# Substitutions in an antibody Fv against a UPF0235 protein

The target is UPF0235 protein NCTC11370_00779, from Pseudomonadota: MWYQRDVKDVTLHLYVQPGAKKTEIIGIHEGELKIRLNTPPIEGRANKALLQYIAQLFKVPVRQVILKRGDKSRHKTLLVIDTGVDPDDLF

The starting Fv is: VH: EVQLVQSGAEVKKPGSSVKVSCKASGGSIREDGFSWVRQAPGQGLEWMGGIRVKFNIINYAQKFQGRVTITADESTSTAYMELSSLRSEDTAVYYCARYSLDRKNYISYIDSWGQGTLVTVSS VL: NFMLTQPHSVSESPGKTVTISCTRSSGSINYKNVYWYQQRPGSAPTTVIYRGNNRPSGVPDRFSGSIDSSSNSASLTISGLKTEDEADYYCQSSNFFFIGKVFGGGTKLTVL

A model of the two together, with the target as the first chain:
């Protein structure tokens, strides 16, 4: 499962590819949500753009999106704090 | 209240491509999602793929992966589905269907369907 | 992926109640992941039930949805049948492990 929900919080398991022409979610592969980001493949910029994108998607301030694992990896674990958005409604 | 108007019927040869349009009446489609569903003559409904416009969330049914492209143009309020490498089995009515997310800030259901576009693939 | 199996046809008299089943072949059926569509001849489908038992505006409350976990199935129940209910009915569910929306094969409802 690409996410787990614990009361008000959602944990996300993502596979992130920077350097795309267009930011898009492509689907779920091997238990991770695959995301292409329209950012340079520069470590700090990609993470920042990802957190902003996820914050908009889950309708929370960016400070409520925490990069838990994968700071330097394409395989990332994010925590979204206090969201009303159901991940099942994304598709 | 949103009306979806699809492009007209098409007759295509095997190996060619078709691009079906779906124009939404009423405001911006930015907050919307669209599904594409086809129905072969005398058959049931088959999901092909979908898009959420604002976030560019695009997904395709595995059966059509590599042959289908789904896009949207916010400036013309139009969603598109293009199916390539057409075969006789692709003869069907192709429907677009809209999810309006803006009303509740999250998806709940398809609230509008287009009238359908008949695509006939024959030699 | 999974399949959704529906009876090919059902019939019942006006004023009576009919139930159309939708059995999922693998993975557990989830009430918030079940949708029902009505399609009259020559027309596009319309949504009659979403997320298990919710009705869009304008759909009468005689339409309801339910889940039976023990048979891994969903059901559409139409009470007080009217001749206008004669249509094809499709269930739909999703697979969030592989991305896919799956329709059932459809059920032709005849109101006699």

Binder residues are marked HC (heavy chain) or LC (light chain), and unmarked residues belong to the target. Numbering runs sequentially along each chain.

The site combines hydrophobic residues, including I25, I28, Y53, L57 and F91, with the acidic D86, D88 and D89. At the start, CDR-H2 and CDR-L3 cover the hydrophobic surface, while LC K32 and LC R51 form salt bridges at the acidic patch. All structures and outcomes here come from computation, and none has been measured experimentally.

## Step 1: HC I58→F, LC I99→L

Q: What comes of replacing these two isoleucines?

A: The design is predicted to bind better and becomes the running best. HC I58 only grazes I25, whereas HC F58 hydrogen-bonds to it, backbone to backbone, and rests against E24. LC L99 keeps G27, I28 and F91 and adds W2, perhaps because leucine branches farther from the backbone. Either substitution could be responsible.

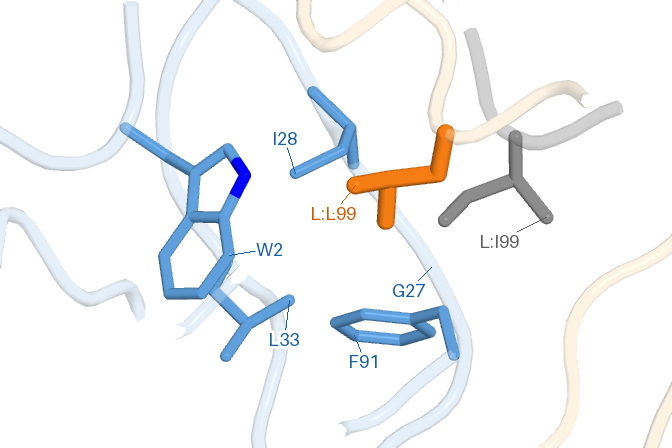
LC I99→L beside W2, G27, I28 and F91, with the old side chain gray, the new one orange and target residues blue. Throughout, dashed lines are the polar contacts of just the one model drawn; a bond that most other predictions lack is treated as absent in the text.

## Step 2: HC I57→M, HC L101→Y

Q: How do two longer side chains fare?

A: They are predicted to weaken binding greatly. In the running best, HC I57 nestles against I25 and F91, and HC L101 brushes K59. The variant cannot be placed reliably, so a poorer fit by flexible methionine is only a guess.

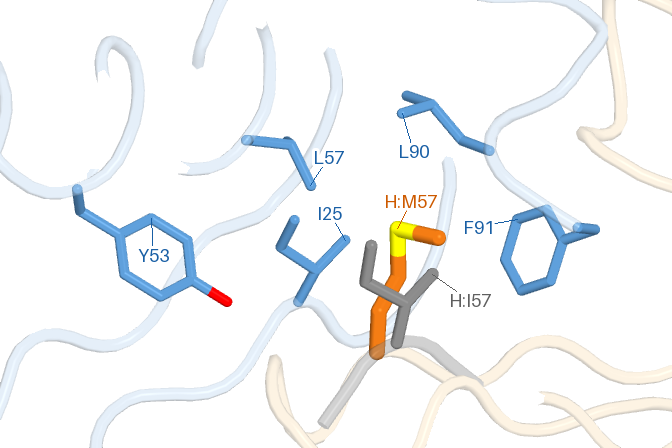
HC I57→M near I25, Y53, L57 and F91.

## Step 3: HC R103→L, LC L99→F

Q: What happens with one charge removed and a ring added?

A: This is expected to hurt badly, and the binding geometry becomes uncertain. HC R103 hardly reaches K59, but LC L99 sits among W2, G27, I28 and F91, where a rigid ring may be too bulky.

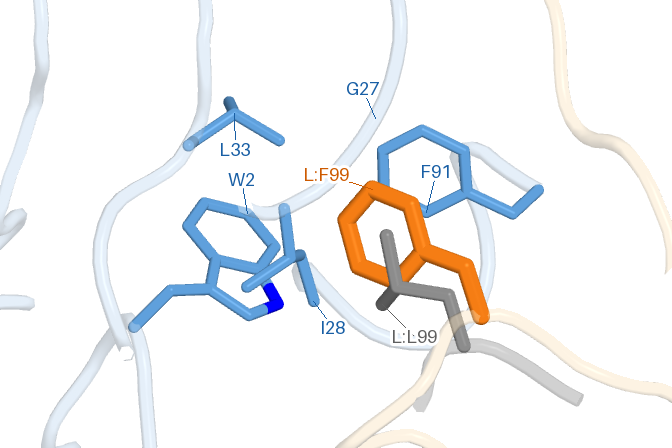
LC L99→F among W2, G27, I28 and F91.

## Step 4: HC R52→Y, LC F97→Y

Q: What does tyrosine do at these positions?

A: The pair is predicted to destabilize the complex severely. HC R52 donates a hydrogen bond to the D89 backbone, and LC F97 lies against M1. Either contact could suffer, but there is no trustworthy new structure to show which.

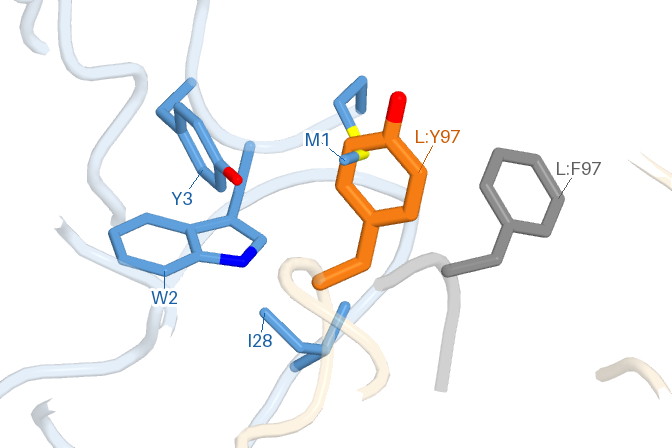
LC F97→Y, overlaid on the earlier pose, near M1, W2, Y3 and I28.

## Step 5: HC F55→Y, HC I57→V

Q: How does CDR-H2 respond to two conservative substitutions?

A: The variant is predicted to bind far worse, with no dependable placement. HC F55 lies across Y53, Q56 and L57, where an added hydroxyl may be hard to accommodate. Valine may also cover I25 and F91 less fully than HC I57.

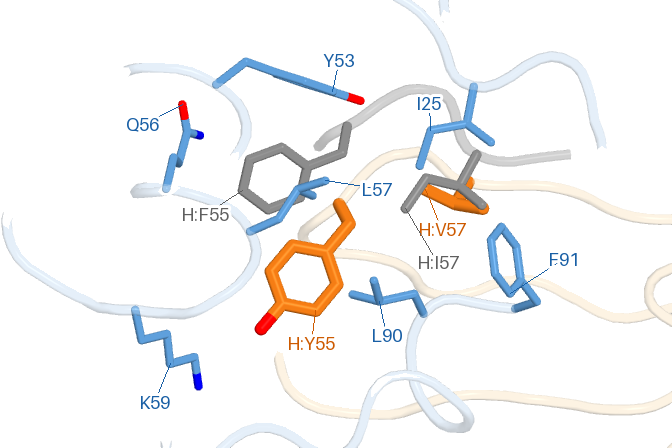
HC F55→Y and HC I57→V beside I25, Y53, Q56, L57 and F91.

## Step 6: LC S28→R, LC S94→L, LC F96→V

Q: What follows from redistributing bulk in the light chain?

A: The set is predicted to stabilize the complex and is carried forward. LC L94 reaches D88, unlike the serine, while LC V96 keeps M1 but gives up D88. LC N33 gains a hydrogen bond to D88, possibly because the departing ring makes room. LC position 28 makes no lasting contact in either form.

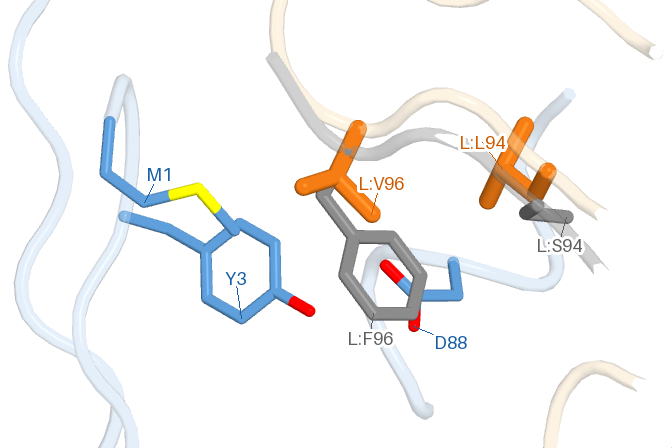
LC F96→V and LC S94→L near M1, Y3 and D88.

## Step 7: HC R52→L, HC F58→L

Q: How do two leucines in CDR-H2 compare?

A: They are predicted to weaken binding sharply. HC L52 lacks arginine's hydrogen bond to the D89 backbone and only skims L90. HC L58 retains the backbone pairing with I25 but loses E24. Nothing appears to compensate.

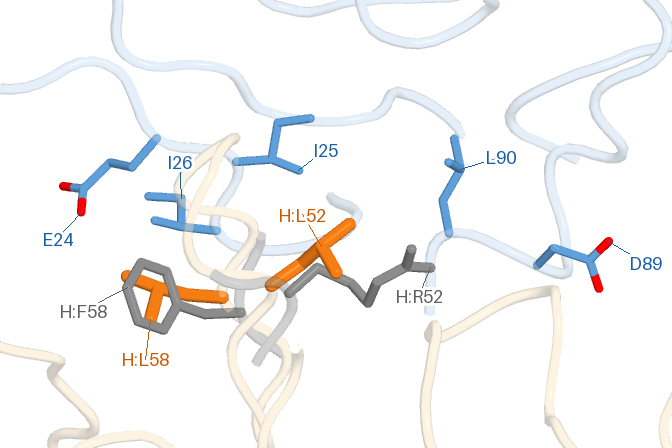
HC F58→L and HC R52→L with E24, I25, D89 and L90.

## Step 8: HC F58→L, HC Y106→G, HC S108→A

Q: What is the effect of shrinking three side chains?

A: It is expected to hurt. HC L58 again loses E24, HC G106 loses tyrosine's packing against K59, and HC A108 loses serine's faint touch on D89. LC L99 also leaves W2. The reduced packing probably outweighs a new hydrogen bond from HC N56 to E24.

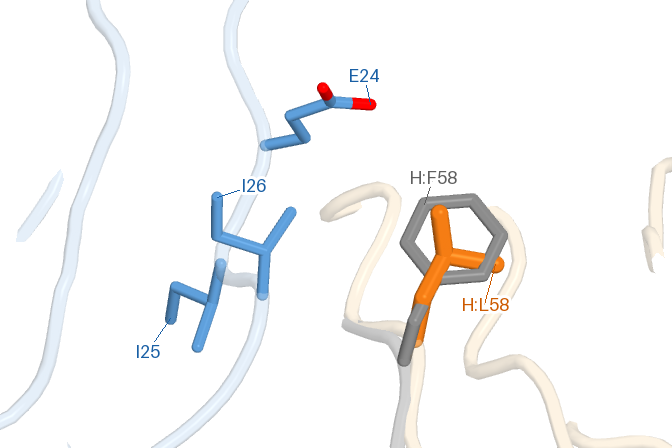
HC F58→L alongside E24, I25 and I26.

## Step 9: HC F55→L, HC S108→R, LC K32→I

Q: What if a ring goes and a positive charge changes chains?

A: The design is predicted to bind much worse, and its position is unresolved. Isoleucine cannot reproduce the salt bridge from LC K32 to D86, and the HC F55 ring no longer covers Y53, Q56 and L57. HC S108 lies near D89, but arginine there does not rescue the combination.

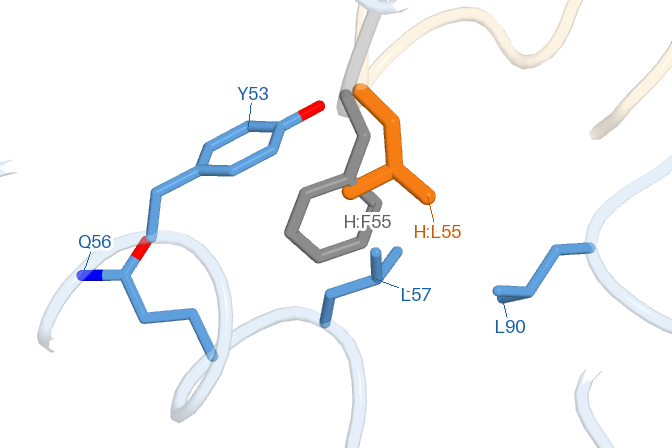
HC F55→L, overlaid on the earlier pose, near Y53, Q56 and L57.

## Step 10: HC Y99→I, HC Y106→T

Q: How much do these CDR-H3 tyrosines matter?

A: Replacing them is predicted to leave binding about the same, so the running best stands. HC position 99 grazes F91 either way. HC T106 gives up K59 and LC K101 loses its hydrogen bond to the F91 backbone, but HC S108 gains hydrogen bonds and packing with D89, which may balance the losses.

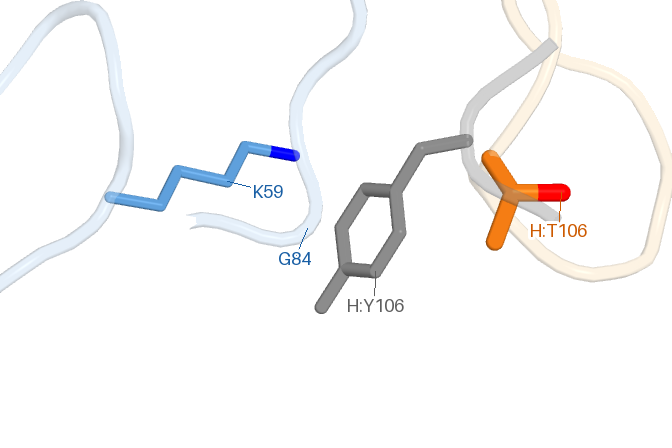
HC Y106→T near K59 and G84.

## Step 11: HC I57→G, HC Y106→L, LC L94→K, LC F97→Q

Q: Where do these four substitutions lead?

A: They are predicted to destabilize the complex greatly. LC K94 trades packing on D88 for a hydrogen bond to its backbone and a salt bridge with D89. However, HC G57 scarcely touches I25 and F91, HC L106 leaves K59, and LC Q97 leaves M1. HC R52 and LC N33 also lose hydrogen bonds. The new charge pair apparently cannot repay so much.

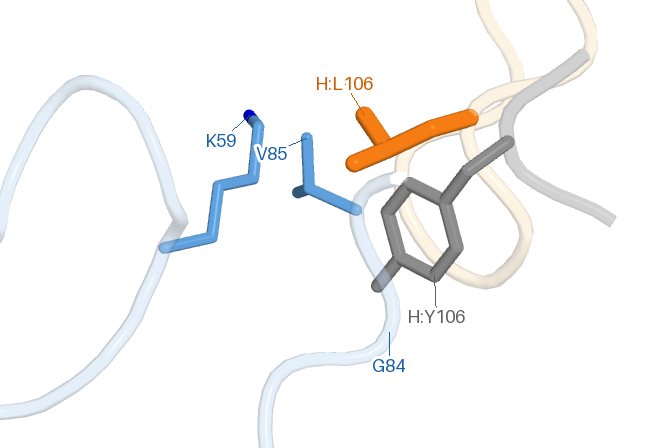
HC Y106→L near K59, G84 and V85.

## Step 12: HC N59→D, HC Y106→N, LC R51→E

Q: How does a more acidic binder fare?

A: It is predicted to bind far worse, and no reliable complex emerges. Glutamate replaces the LC arginine that pairs with D86 and D89, so repulsion is plausible. Packing by HC N59 on F91 and HC Y106 on K59 is also at risk.

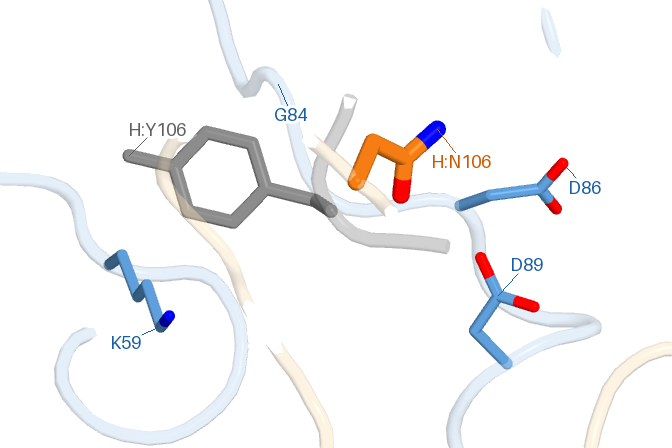
HC Y106→N, overlaid on the earlier pose, near K59, D86 and D89.

## Step 13: HC R52→F, LC N33→R

Q: What if CDR-H2 loses an arginine and CDR-L1 gains one?

A: This is predicted to strengthen binding, giving a new running best. HC F52 exchanges the D89 backbone hydrogen bond for hydrophobic contact with L90. Where asparagine only hydrogen-bonds to D88, the longer, charged LC R33 forms a salt bridge and also hydrogen-bonds to Y3. Both may contribute.

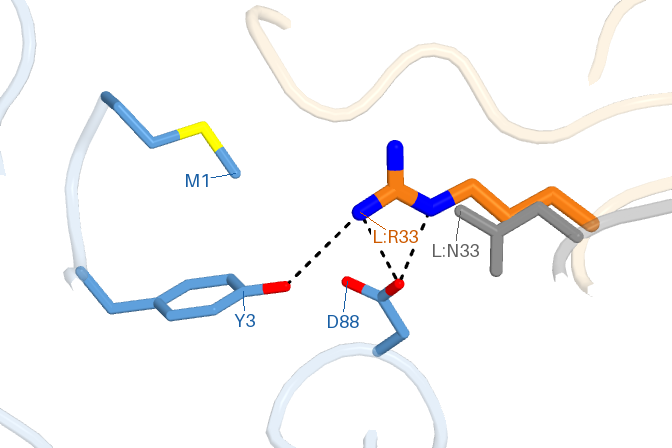
LC N33→R beside M1, Y3 and D88.

## Step 14: HC F55→M, HC N59→V, HC N105→R

Q: What results from replacing a ring and two asparagines?

A: The trio is expected to hurt considerably. HC M55 keeps phenylalanine's partners, and HC position 105 stays off the target. HC V59 loosens the contact with F91, while HC F52 loses L90 and HC Y106 loses K59 and L90, suggesting a wider shift in packing.

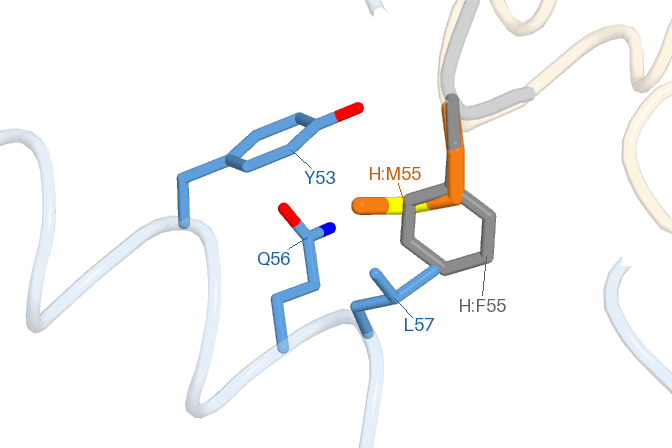
HC F55→M against Y53, Q56 and L57.

## Step 15: HC F52→R, HC F58→L, HC Y106→K, LC L94→D

Q: How do three charged residues and a leucine perform?

A: They are predicted to weaken binding greatly. HC R52 hydrogen-bonds to the L90 backbone instead of packing there, and HC K106 keeps D89 but loses L57, K59, V85 and L90. LC D94 leaves D88, perhaps repelled, and the salt bridges from LC R33 to D88 and LC R51 to D89 disappear. HC L58 gains E24 and I26, evidently not enough.

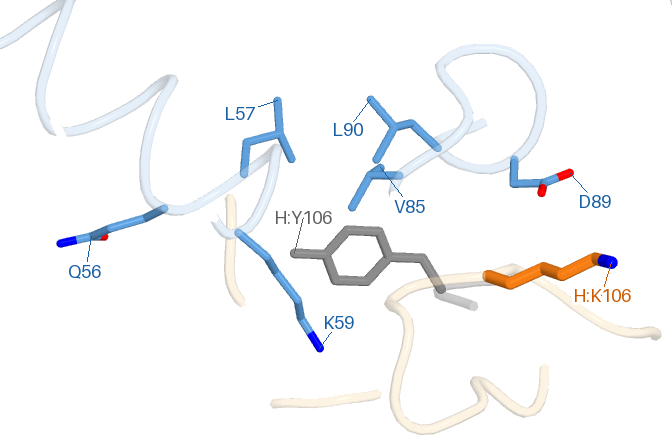
HC Y106→K among L57, K59, V85, D89 and L90.

## Step 16: HC G33→P, HC I107→Y, LC V34→L, LC F98→V

Q: What comes of uncharged substitutions across four loops?

A: They are expected to help, and all join the running best. HC P33 now brushes D89 and L90, LC V98 brushes I28, and LC position 34 remains out of contact. HC Y107 loses isoleucine's backbone hydrogen bond to D89 and its packing on D89 and F91. HC Y106 also sheds contacts, although HC S108 gains packing on D89. These contacts do not explain the improvement.

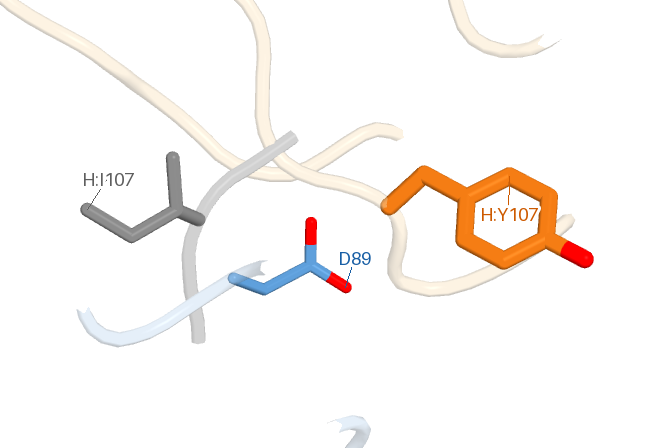
HC I107→Y near D89, with the earlier binder overlaid on the new pose.

## Step 17: HC P33→N, HC F58→V, LC R33→N, LC R51→K

Q: What happens when two arginines change along with a proline and a ring?

A: The variant is predicted to bind much worse. HC V58 and HC N56 both lose their backbone pairing with I25, and LC N33 lacks arginine's bonds to Y3 and D88. LC K51 keeps D86 and switches from D89 to D88. A new hydrogen bond from HC N33 to the D89 backbone seems insufficient compensation.

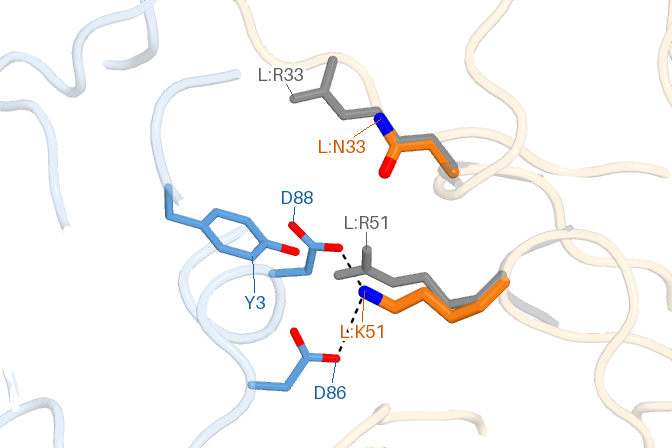
LC R51→K and LC R33→N near Y3, D86 and D88, with the earlier binder overlaid on the new pose.

## Step 18: LC R33→N, LC V96→F

Q: What does restoring two starting residues do?

A: It is predicted to destabilize the complex strongly. LC F96 keeps M1 and regains D88, but LC N33 loses the D88 salt bridge and the Y3 hydrogen bond. Together with step 13, this suggests that D88 prefers a charged partner to a ring.

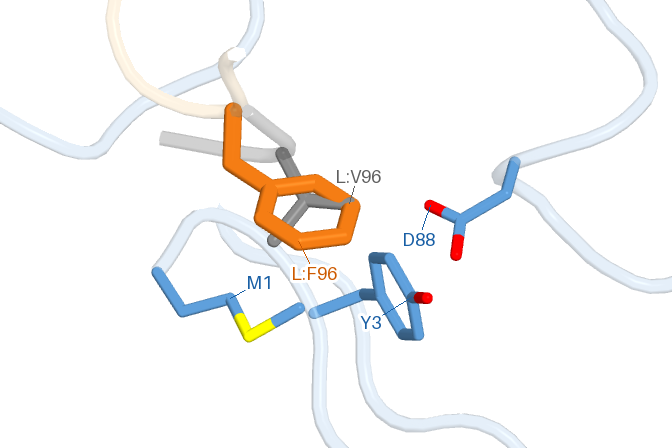
LC V96→F beside M1, Y3 and D88.

## The final design

The overall best comes from step 16, carries the substitutions of steps 1, 6, 13 and 16, and is predicted to bind far better than the start, with a confidently modelled interface.

Its sequence is: VH: EVQLVQSGAEVKKPGSSVKVSCKASGGSIREDPFSWVRQAPGQGLEWMGGIFVKFNIFNYAQKFQGRVTITADESTSTAYMELSSLRSEDTAVYYCARYSLDRKNYYSYIDSWGQGTLVTVSS VL: NFMLTQPHSVSESPGKTVTISCTRSSGRINYKRLYWYQQRPGSAPTTVIYRGNNRPSGVPDRFSGSIDSSSNSASLTISGLKTEDEADYYCQSLNVFVLGKVFGGGTKLTVL

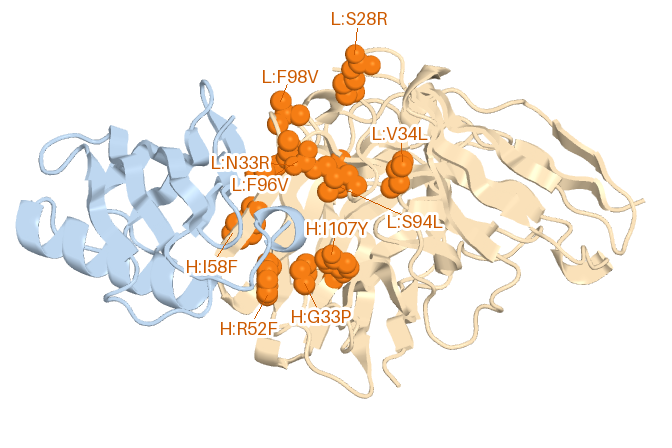
The final complex, with the target pale blue, the binder pale orange and side chains that differ from the start as orange spheres.

## What this target wants from a binder

No substitution is tested alone, so preferences at single positions are inferences.

On the hydrophobic surface, the predictions favor closely fitted nonpolar side chains: HC F55 on Y53, Q56 and L57, HC I57 on I25 and F91, LC L99 among W2, G27, I28 and F91, and LC V96 and LC F97 on M1. They also favor a CDR-H2 whose backbone pairs with I25 through HC N56 and HC F58, with HC N59 resting on F91.

At the acidic patch, they favor arginines, with LC R33 reaching D88 and Y3, and LC R51 bridging D86 and D89. Support comes from LC L94 against D88 and from hydrogen bonds joining HC S108 to D89 and LC K101 to the F91 backbone.

The predictions disfavor combinations that put acids opposite this patch, remove its salt bridges, enlarge LC L99 to a ring, or alter HC F55 or HC I57, even conservatively. They favor adding polar contacts while keeping the central hydrophobic packing intact.